The target was excinuclease ABC subunit C from Bacteroidota, possibly a single domain of it.

Target sequence: MNYFYILFSENLNQYYVGHTSESLEERLRKHLSNHSGFTGKTKDWIVVYFEEFETKSLAYKRELEVKKWKSKVRIIKLIKSSAG

Starting minibinder: EEERKKARKKHPKAYKFIGDLVDIFRSAYPGFNPRNALFILEVNVDLDASEEELKKQAKRTLYILFKIPEQVQ

This is the structural model for those sequences.
Amino acid sequence: MNYFYILFSENLNQYYVGHTSESLEERLRKHLSNHSGFTGKTKDWIVVYFEEFETKSLAYKRELEVKKWKSKVRIIKLIKSSAG
Amino acid sequence: EEERKKARKKHPKAYKFIGDLVDIFRSAYPGFNPRNALFILEVNVDLDASEEELKKQAKRTLYILFKIPEQVQ
């Protein structure tokens, strides 16, 4: 199964948007263990939203779509919505 | 899905607690309605941790989810 997902860090008050073909548990663990890149800035990342996709390409397309928003408000509305 | 079914069988007390906690938050906070809250909790908590640590992790996760709508305001 492929996922589009959003992480949130309370320490940074910031969101991270990504996609994966791994389980979300495994992907989150890798973010928390990674000492480089954006998510390596802190260890308090949690998954706050996800959507499932049949292919990695579809999950990646969704990631790019959400990244184009460049809007924290729209990301928060997405998380708050009941869309899966 | 099969992995989550197996995890549910391994951790019956943890899953009962997580489910009860989601119900409490939905009842207490009418504006709080996250889909797949159980999946989000399963991903964010360590099911093999002590009961005390698991409860702390689960409560923190749901508190952050509830707080997100307020931070938009």

Nothing was measured in the laboratory: all structures and effects on binding are a model's predictions.

## Round 1

The first substitutions were Phe39→Lys + Val43→Trp + Ile64→Leu. Binder Phe39 had rested on target Phe50, Val43 on target Leu24, Glu25 and Val47, and Ile64 on target Phe8, Glu10 and Ile46. In the prediction, the variant came out behind the starting design, which remained the reference (the best design so far). No reliable binding arrangement emerged, perhaps because three nonpolar contact residues changed together.

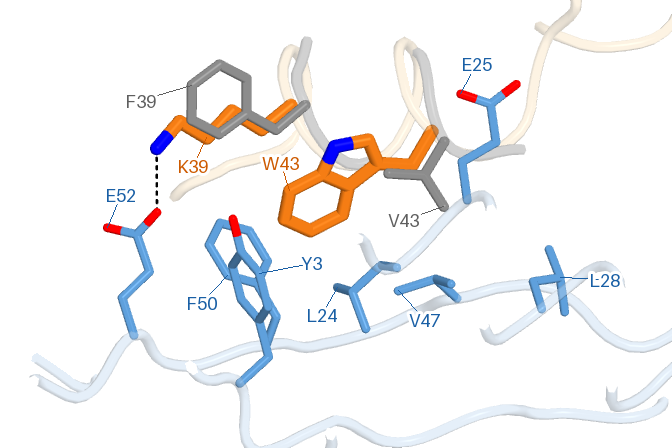
Val43→Trp and Phe39→Lys near target Leu24, Val47 and Phe50, with old side chains gray, new ones orange and target residues blue. Throughout, dashed lines are the polar contacts of just the one model drawn; the text goes by what most predictions agree on, which may be fewer bonds.

## Round 2

Gly31→Glu + Thr61→Val + Gln71→Met replaced residues that had only grazed the target: Gly31 at Lys80, Thr61 at Ile46, and Gln71 at Phe8, Asn13 and Tyr15. Predicted affinity hardly moved, and the reference stayed. Val61 settled against target Ile46 and Met71 against target Phe8, without evident net benefit.

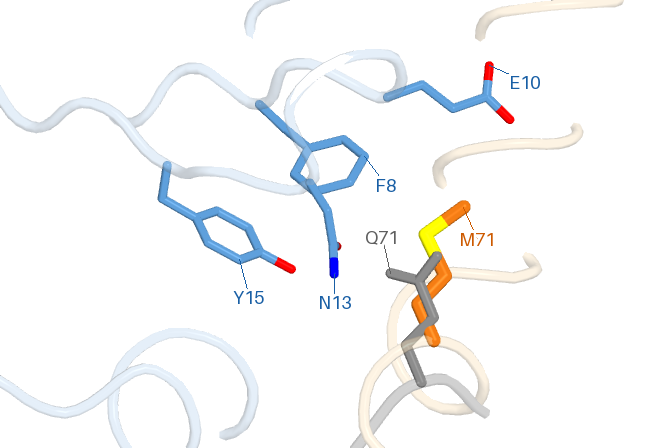
Gln71→Met beside target Phe8, Asn13 and Tyr15.

## Round 3

Next came Gly31→Asp + Asn33→Tyr + Leu65→Glu. The two loop residues had brushed target Lys80 and Ser82, while Leu65 lay against target Val48. The set was predicted to destabilize the complex severely, and the binder could not be placed with confidence. Burying a carboxylate against a valine was a plausible cause.

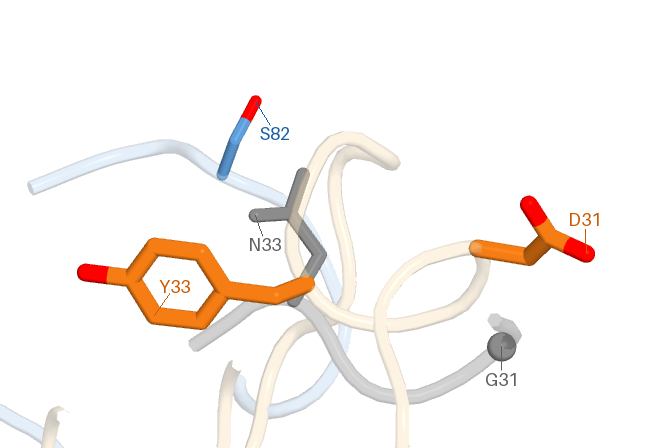
Asn33→Tyr and Gly31→Asp near target Ser82, with the variant superimposed on the earlier design's pose.

## Round 4

In Arg4→His + Gly31→Tyr + Ile40→Gln, the first two residues had skimmed target Glu25 and Lys80, whereas Ile40 sat on target Phe50. Predicted affinity decreased. Gln40 reached target Val48 and Phe50, but binder Asn36 left that ring. A polar amide at position 40 may have suited this greasy patch poorly.

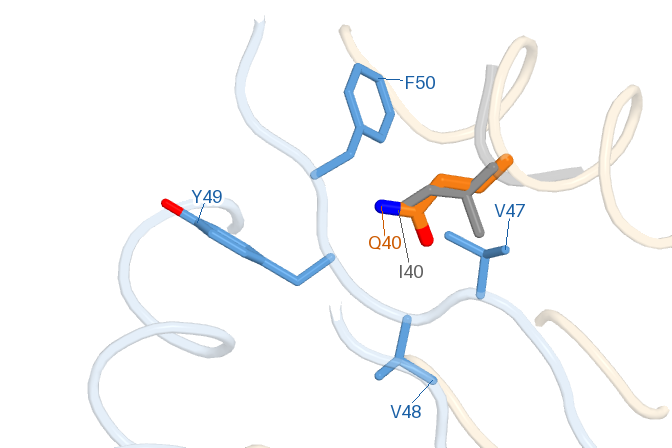
Ile40→Gln beside target Val48 and Phe50.

## Round 5

Asn36→Ser + Phe39→Leu + Ile64→Arg altered two neighbors of target Phe50 and the isoleucine lying across target Phe8, Glu10 and Ile46. This variant fell far behind in the prediction, with no dependable placement. Arginine may have been too long and polar for that site, although its effect was not isolated.

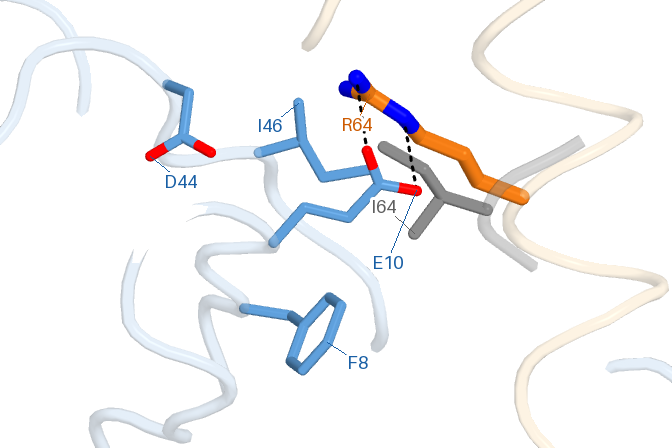
Ile64→Arg with target Phe8, Glu10 and Ile46.

## Round 6

Pro69→Leu changed a residue in the binder's fourth helix that had leaned on target Lys80. Predicted affinity increased, and the variant became the reference. Leu69 touched target Ile79 as well as Lys80, and its backbone hydrogen-bonded to the latter. Leucine offers more nonpolar surface and suits a helix better than proline; either could have helped.

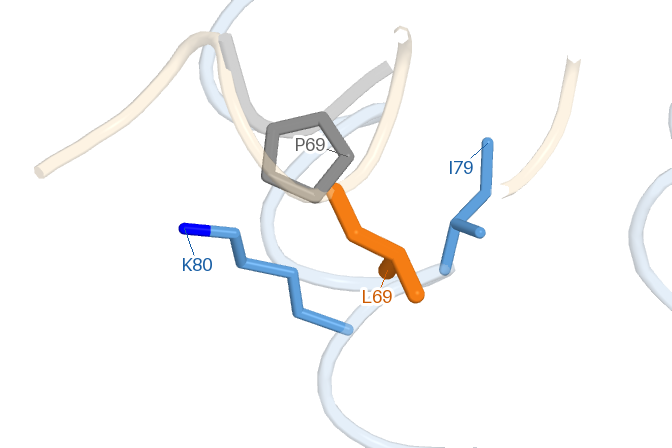
Pro69→Leu beside target Ile79 and Lys80.

## Round 7

Before Thr61→Asn + Tyr63→Leu + Ile68→Leu, Thr61 had contacted target Ile46, Tyr63 had grazed target Glu10, and Ile68 had nestled among target Phe8, Val48, Ile76 and Ile79. The prediction put the variant behind. Leu68 exchanged both target isoleucines for Tyr15, suggesting that side-chain shape mattered for reaching the target helix.

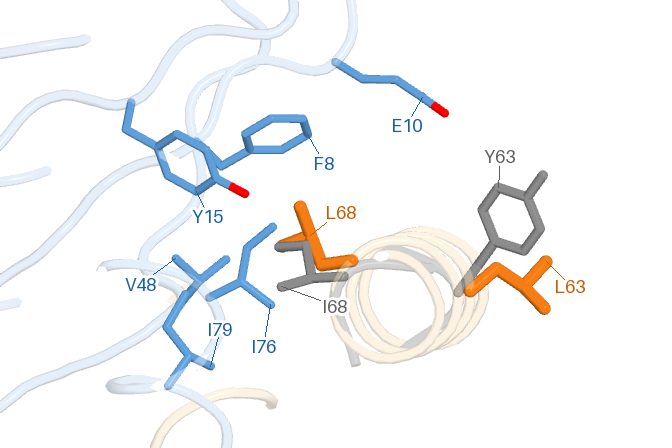
Ile68→Leu and Tyr63→Leu with target Glu10, Tyr15, Ile76 and Ile79.

## Round 8

Phe39→Trp + Ile40→Val + Tyr63→Asn followed. Phe39 had covered target Tyr3, Leu24 and Phe50, Ile40 had shared Phe50, and Tyr63 had just reached target Glu10. The combination was predicted to destabilize the complex. Trp39 lay on target Phe50 and Glu52, and binder Arg60 lost its salt bridge to target Asp44, possibly reflecting a shifted fit.

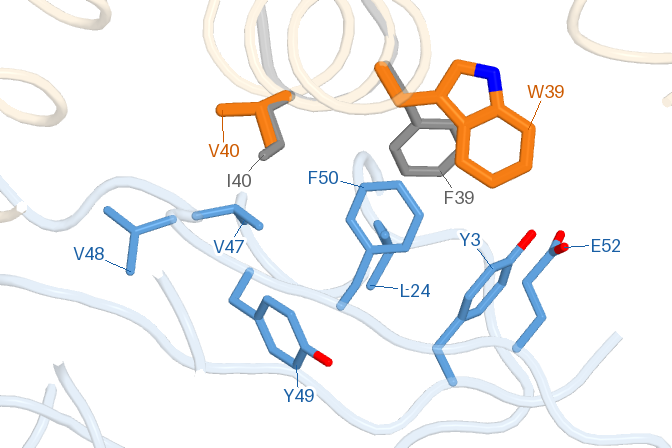
Phe39→Trp and Ile40→Val around target Tyr3, Phe50 and Glu52.

## Round 9

Phe32→Gly + Val43→Gly + Leu69→Phe involved three target patches: Ser82 and Ala83, the site around Leu24 and Val47, and Ile79 and Lys80, respectively. Computed affinity decreased. Gly32 kept only a backbone hydrogen bond, and Gly43 scarcely met the target. Phe69 held its patch, but binder Ile68 lost target Val48 and Ile79. Reduced nonpolar packing probably contributed.

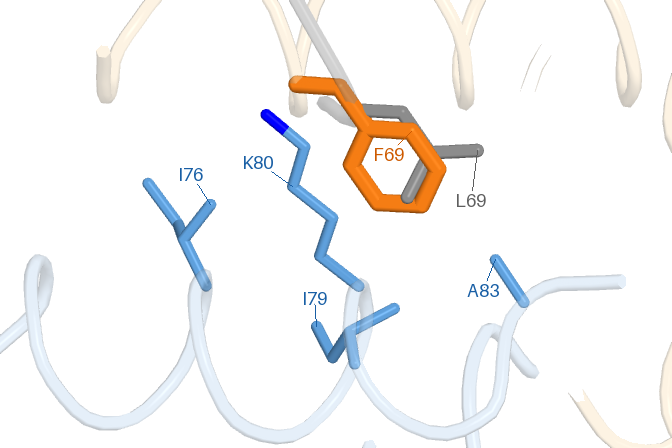
Leu69→Phe near target Ile79, Lys80 and Ala83.

## Round 10

The substitutions were Phe32→Val + Ile40→Phe + Arg60→Asn. Phe32 had engaged target Ser82 and Ala83, Ile40 target Phe50, and Arg60 target Asp44. The design came out behind in the prediction. Phe40 spread along target Val48, Tyr49 and Phe50, but Asn60 had no lasting partner. Losing arginine's salt bridge and hydrogen bond may have outweighed the extra packing.

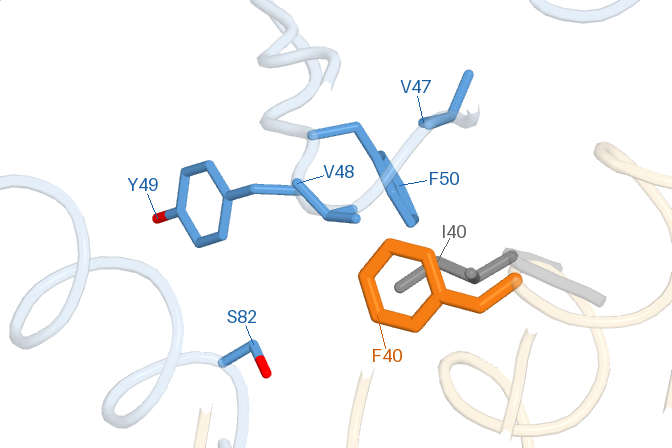
Ile40→Phe along target Val48, Tyr49 and Phe50.

## Round 11

Leu65→Ile swapped isomers against target Val48. Predicted affinity was essentially unchanged, so leucine stayed. Ile65 made the same contact, suggesting that either branched hydrocarbon fitted.

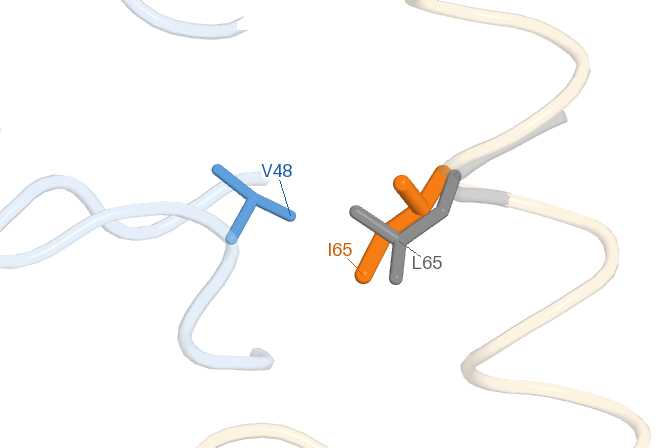
Leu65→Ile beside target Val48.

## Round 12

In Phe39→Arg + Leu62→Val + Lys67→Arg, only Phe39 had consistently touched the target, at Tyr3, Leu24 and Phe50. The trio was predicted to stabilize the complex and entered the reference. Arg39 kept target Phe50 and formed a salt bridge with Glu25, Arg67 paired with target Glu10, and Val62 remained without a partner. Charge complementarity was the likely gain.

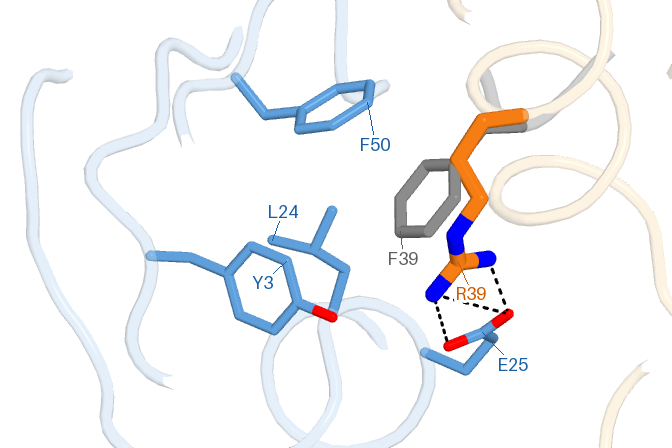
Phe39→Arg with target Glu25 and Phe50.

## Round 13

Phe32→Asn + Val43→Leu + Thr61→Leu changed residues resting, respectively, on target Ser82, on Leu24, Glu25 and Val47, and on Ile46. Predicted affinity decreased sharply. Asn32 made only glancing contact, Leu61 kept target Ile46, and Leu43 additionally reached target Phe50. Crowding at position 43 or loss of the aromatic ring could have been responsible.

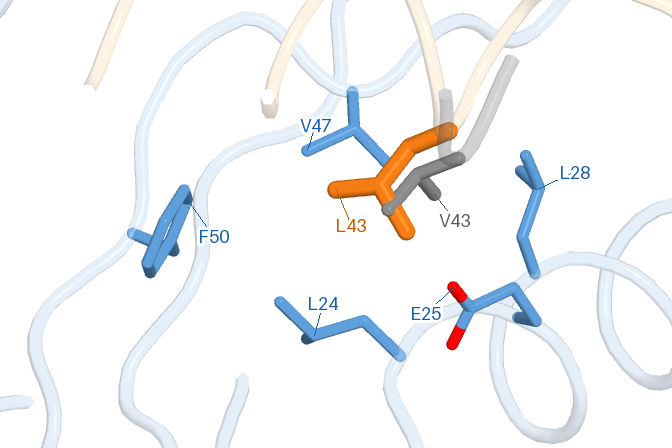
Val43→Leu among target Leu24, Val47 and Phe50.

## Round 14

Before Gly31→Asn + Phe32→Tyr + Asn36→Thr, Gly31 had brushed target Ser82, Phe32 had lain against it, and Asn36 had touched target Phe50. The variant came out ahead in the prediction and became the reference. Asn31 and Tyr32 preserved their predecessors' contacts, while Thr36 hydrogen-bonded to the backbone of target Ser82, perhaps securing the target's terminal loop.

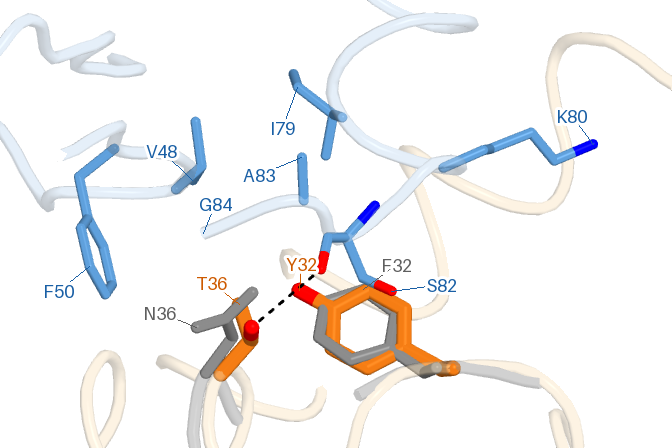
Phe32→Tyr and Asn36→Thr near target Phe50 and Ser82.

## Round 15

Thr36→Ser + Val43→Met + Arg67→His replaced that threonine, the valine on target Leu24, Glu25 and Val47, and the partner of target Glu10. A large destabilization was predicted. The hydrogen bond and salt bridge both vanished, Met43 traded target Val47 for Phe50, and binder Arg39 switched from target Glu25 to Glu52. Several losses probably added up.

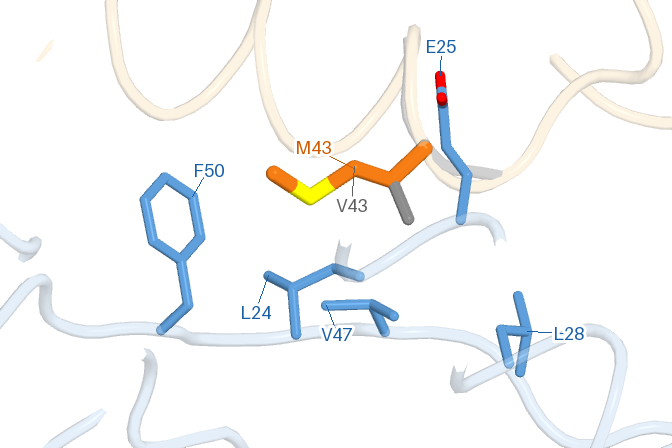
Val43→Met with target Leu24, Val47 and Phe50.

## Round 16

Asn33→Ser changed a loop residue whose backbone had hydrogen-bonded to target Ser82. The prediction was about level, and the reference stood. Ser33 and Thr36 let go of that serine, but binder Asn31 bonded to it and Tyr32 to the backbone of target Ile79, apparently compensating.

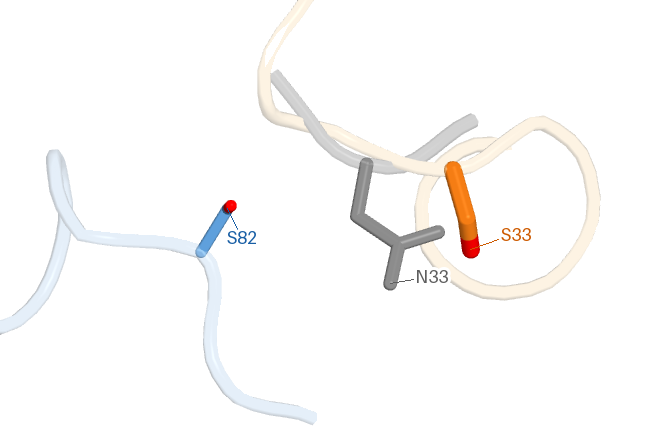
Asn33→Ser near target Ser82.

## Round 17

Asp20→Lys reversed a charge on the binder's second helix, at a position lacking persistent target contact. Predicted affinity held steady, and aspartate was retained. Lysine found no partner either, which probably explained the indifference.

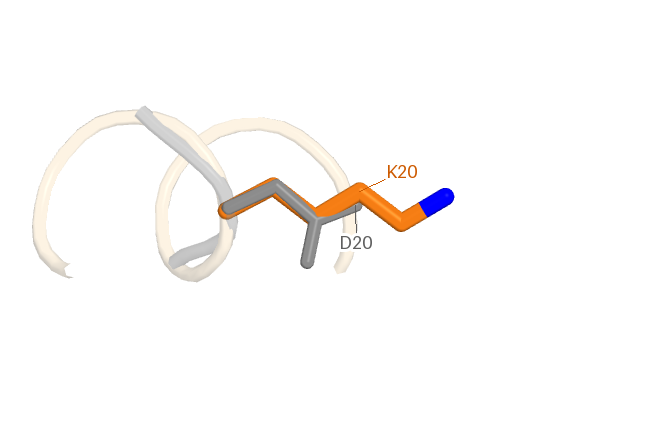
Asp20→Lys, with no target residue near enough to draw.

## Round 18

In Ala37→Leu + Thr61→Ile + Tyr63→Arg, Ala37 had lacked a target partner, while Thr61 and Tyr63 had lightly touched target Ile46 and Glu10. Predicted affinity increased, and all three joined the reference. Leu37 stayed off the interface, Ile61 pressed against target Ile46, and Arg63 formed a salt bridge with target Glu10. Binder Tyr29 and Gln73 also engaged target Lys80. Packing and charge pairing plausibly both contributed.

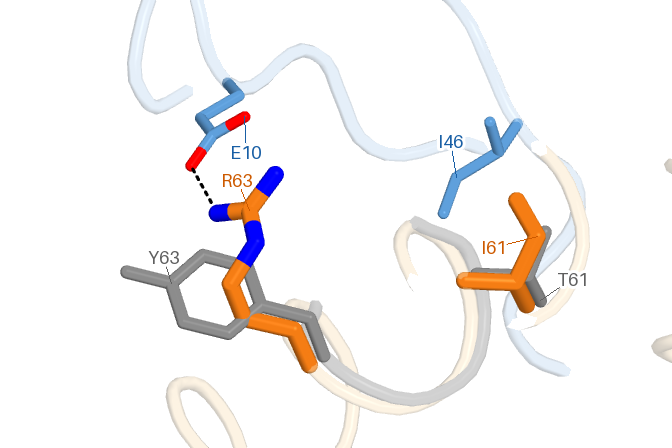
Thr61→Ile and Tyr63→Arg beside target Ile46 and Glu10.

## Round 19

Val43→Glu placed a charge where valine had met target Leu24, Glu25 and Val47. It was predicted to destabilize the complex. Glu43 hydrogen-bonded to the backbone of target Glu25 but lost Val47, and binder Arg39 again moved to target Glu52. Glutamate probably matched this site less well than compact, nonpolar valine.

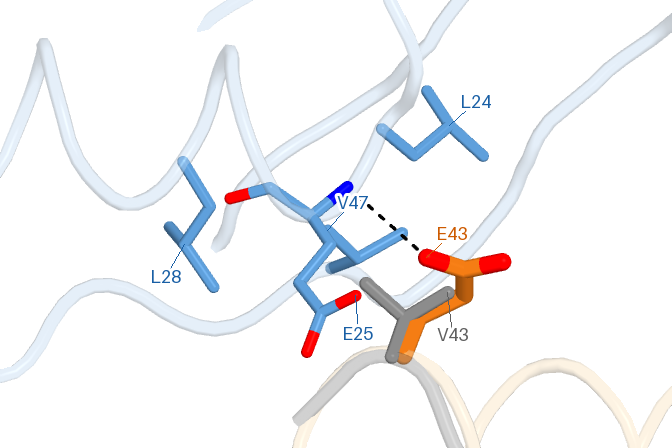
Val43→Glu among target Leu24, Glu25 and Val47.

## What the predictions favored

The best design was the reference from round 18, far ahead of the start in the prediction. It carried Gly31→Asn + Phe32→Tyr + Asn36→Thr + Ala37→Leu + Phe39→Arg + Thr61→Ile + Leu62→Val + Tyr63→Arg + Lys67→Arg + Pro69→Leu.

Final sequence: EEERKKARKKHPKAYKFIGDLVDIFRSAYPNYNPRTLLRILEVNVDLDASEEELKKQAKRIVRILFRILEQVQ

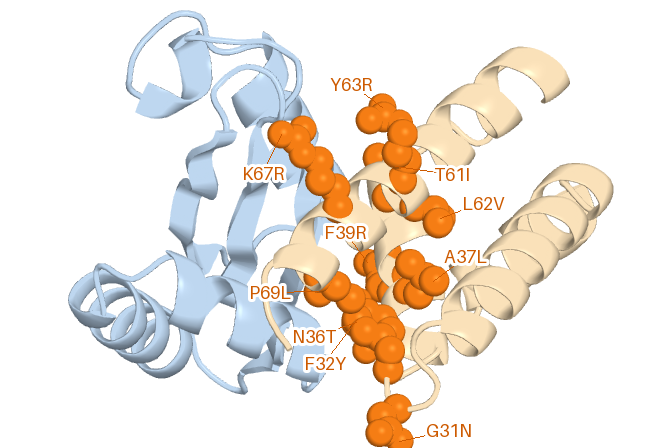
The final complex, with the target pale blue, the binder pale orange and side chains differing from the start as orange spheres.

The predictions favored a core of branched nonpolar side chains. Binder Ile40, Val43, Ile61, Ile64 and Leu65 covered the target strand from Ile46 to Phe50, where binder Asn44 hydrogen-bonded to the backbone of Val47. Binder Ile68, Leu69 and Val72 met the target helix from Ile76 to Lys80.

Around this core, the favored designs placed arginines opposite acidic residues: binder Arg39 at target Glu25, Arg60 at target Asp44, and Arg63 and Arg67 at target Glu10. An aromatic residue at binder position 32 and a hydrogen-bonding threonine at 36 held target Ser82. Of the retained substitutions, only Pro69→Leu was tested alone, so the others shared credit within their groups.

The predictions argued most consistently against replacing binder Val43: every variant that did so fell behind, although only glutamate was isolated. Combined substitutions also suggested avoiding charges at binder positions 64 and 65, small residues at 32, and removal of the arginines at 60 and 67.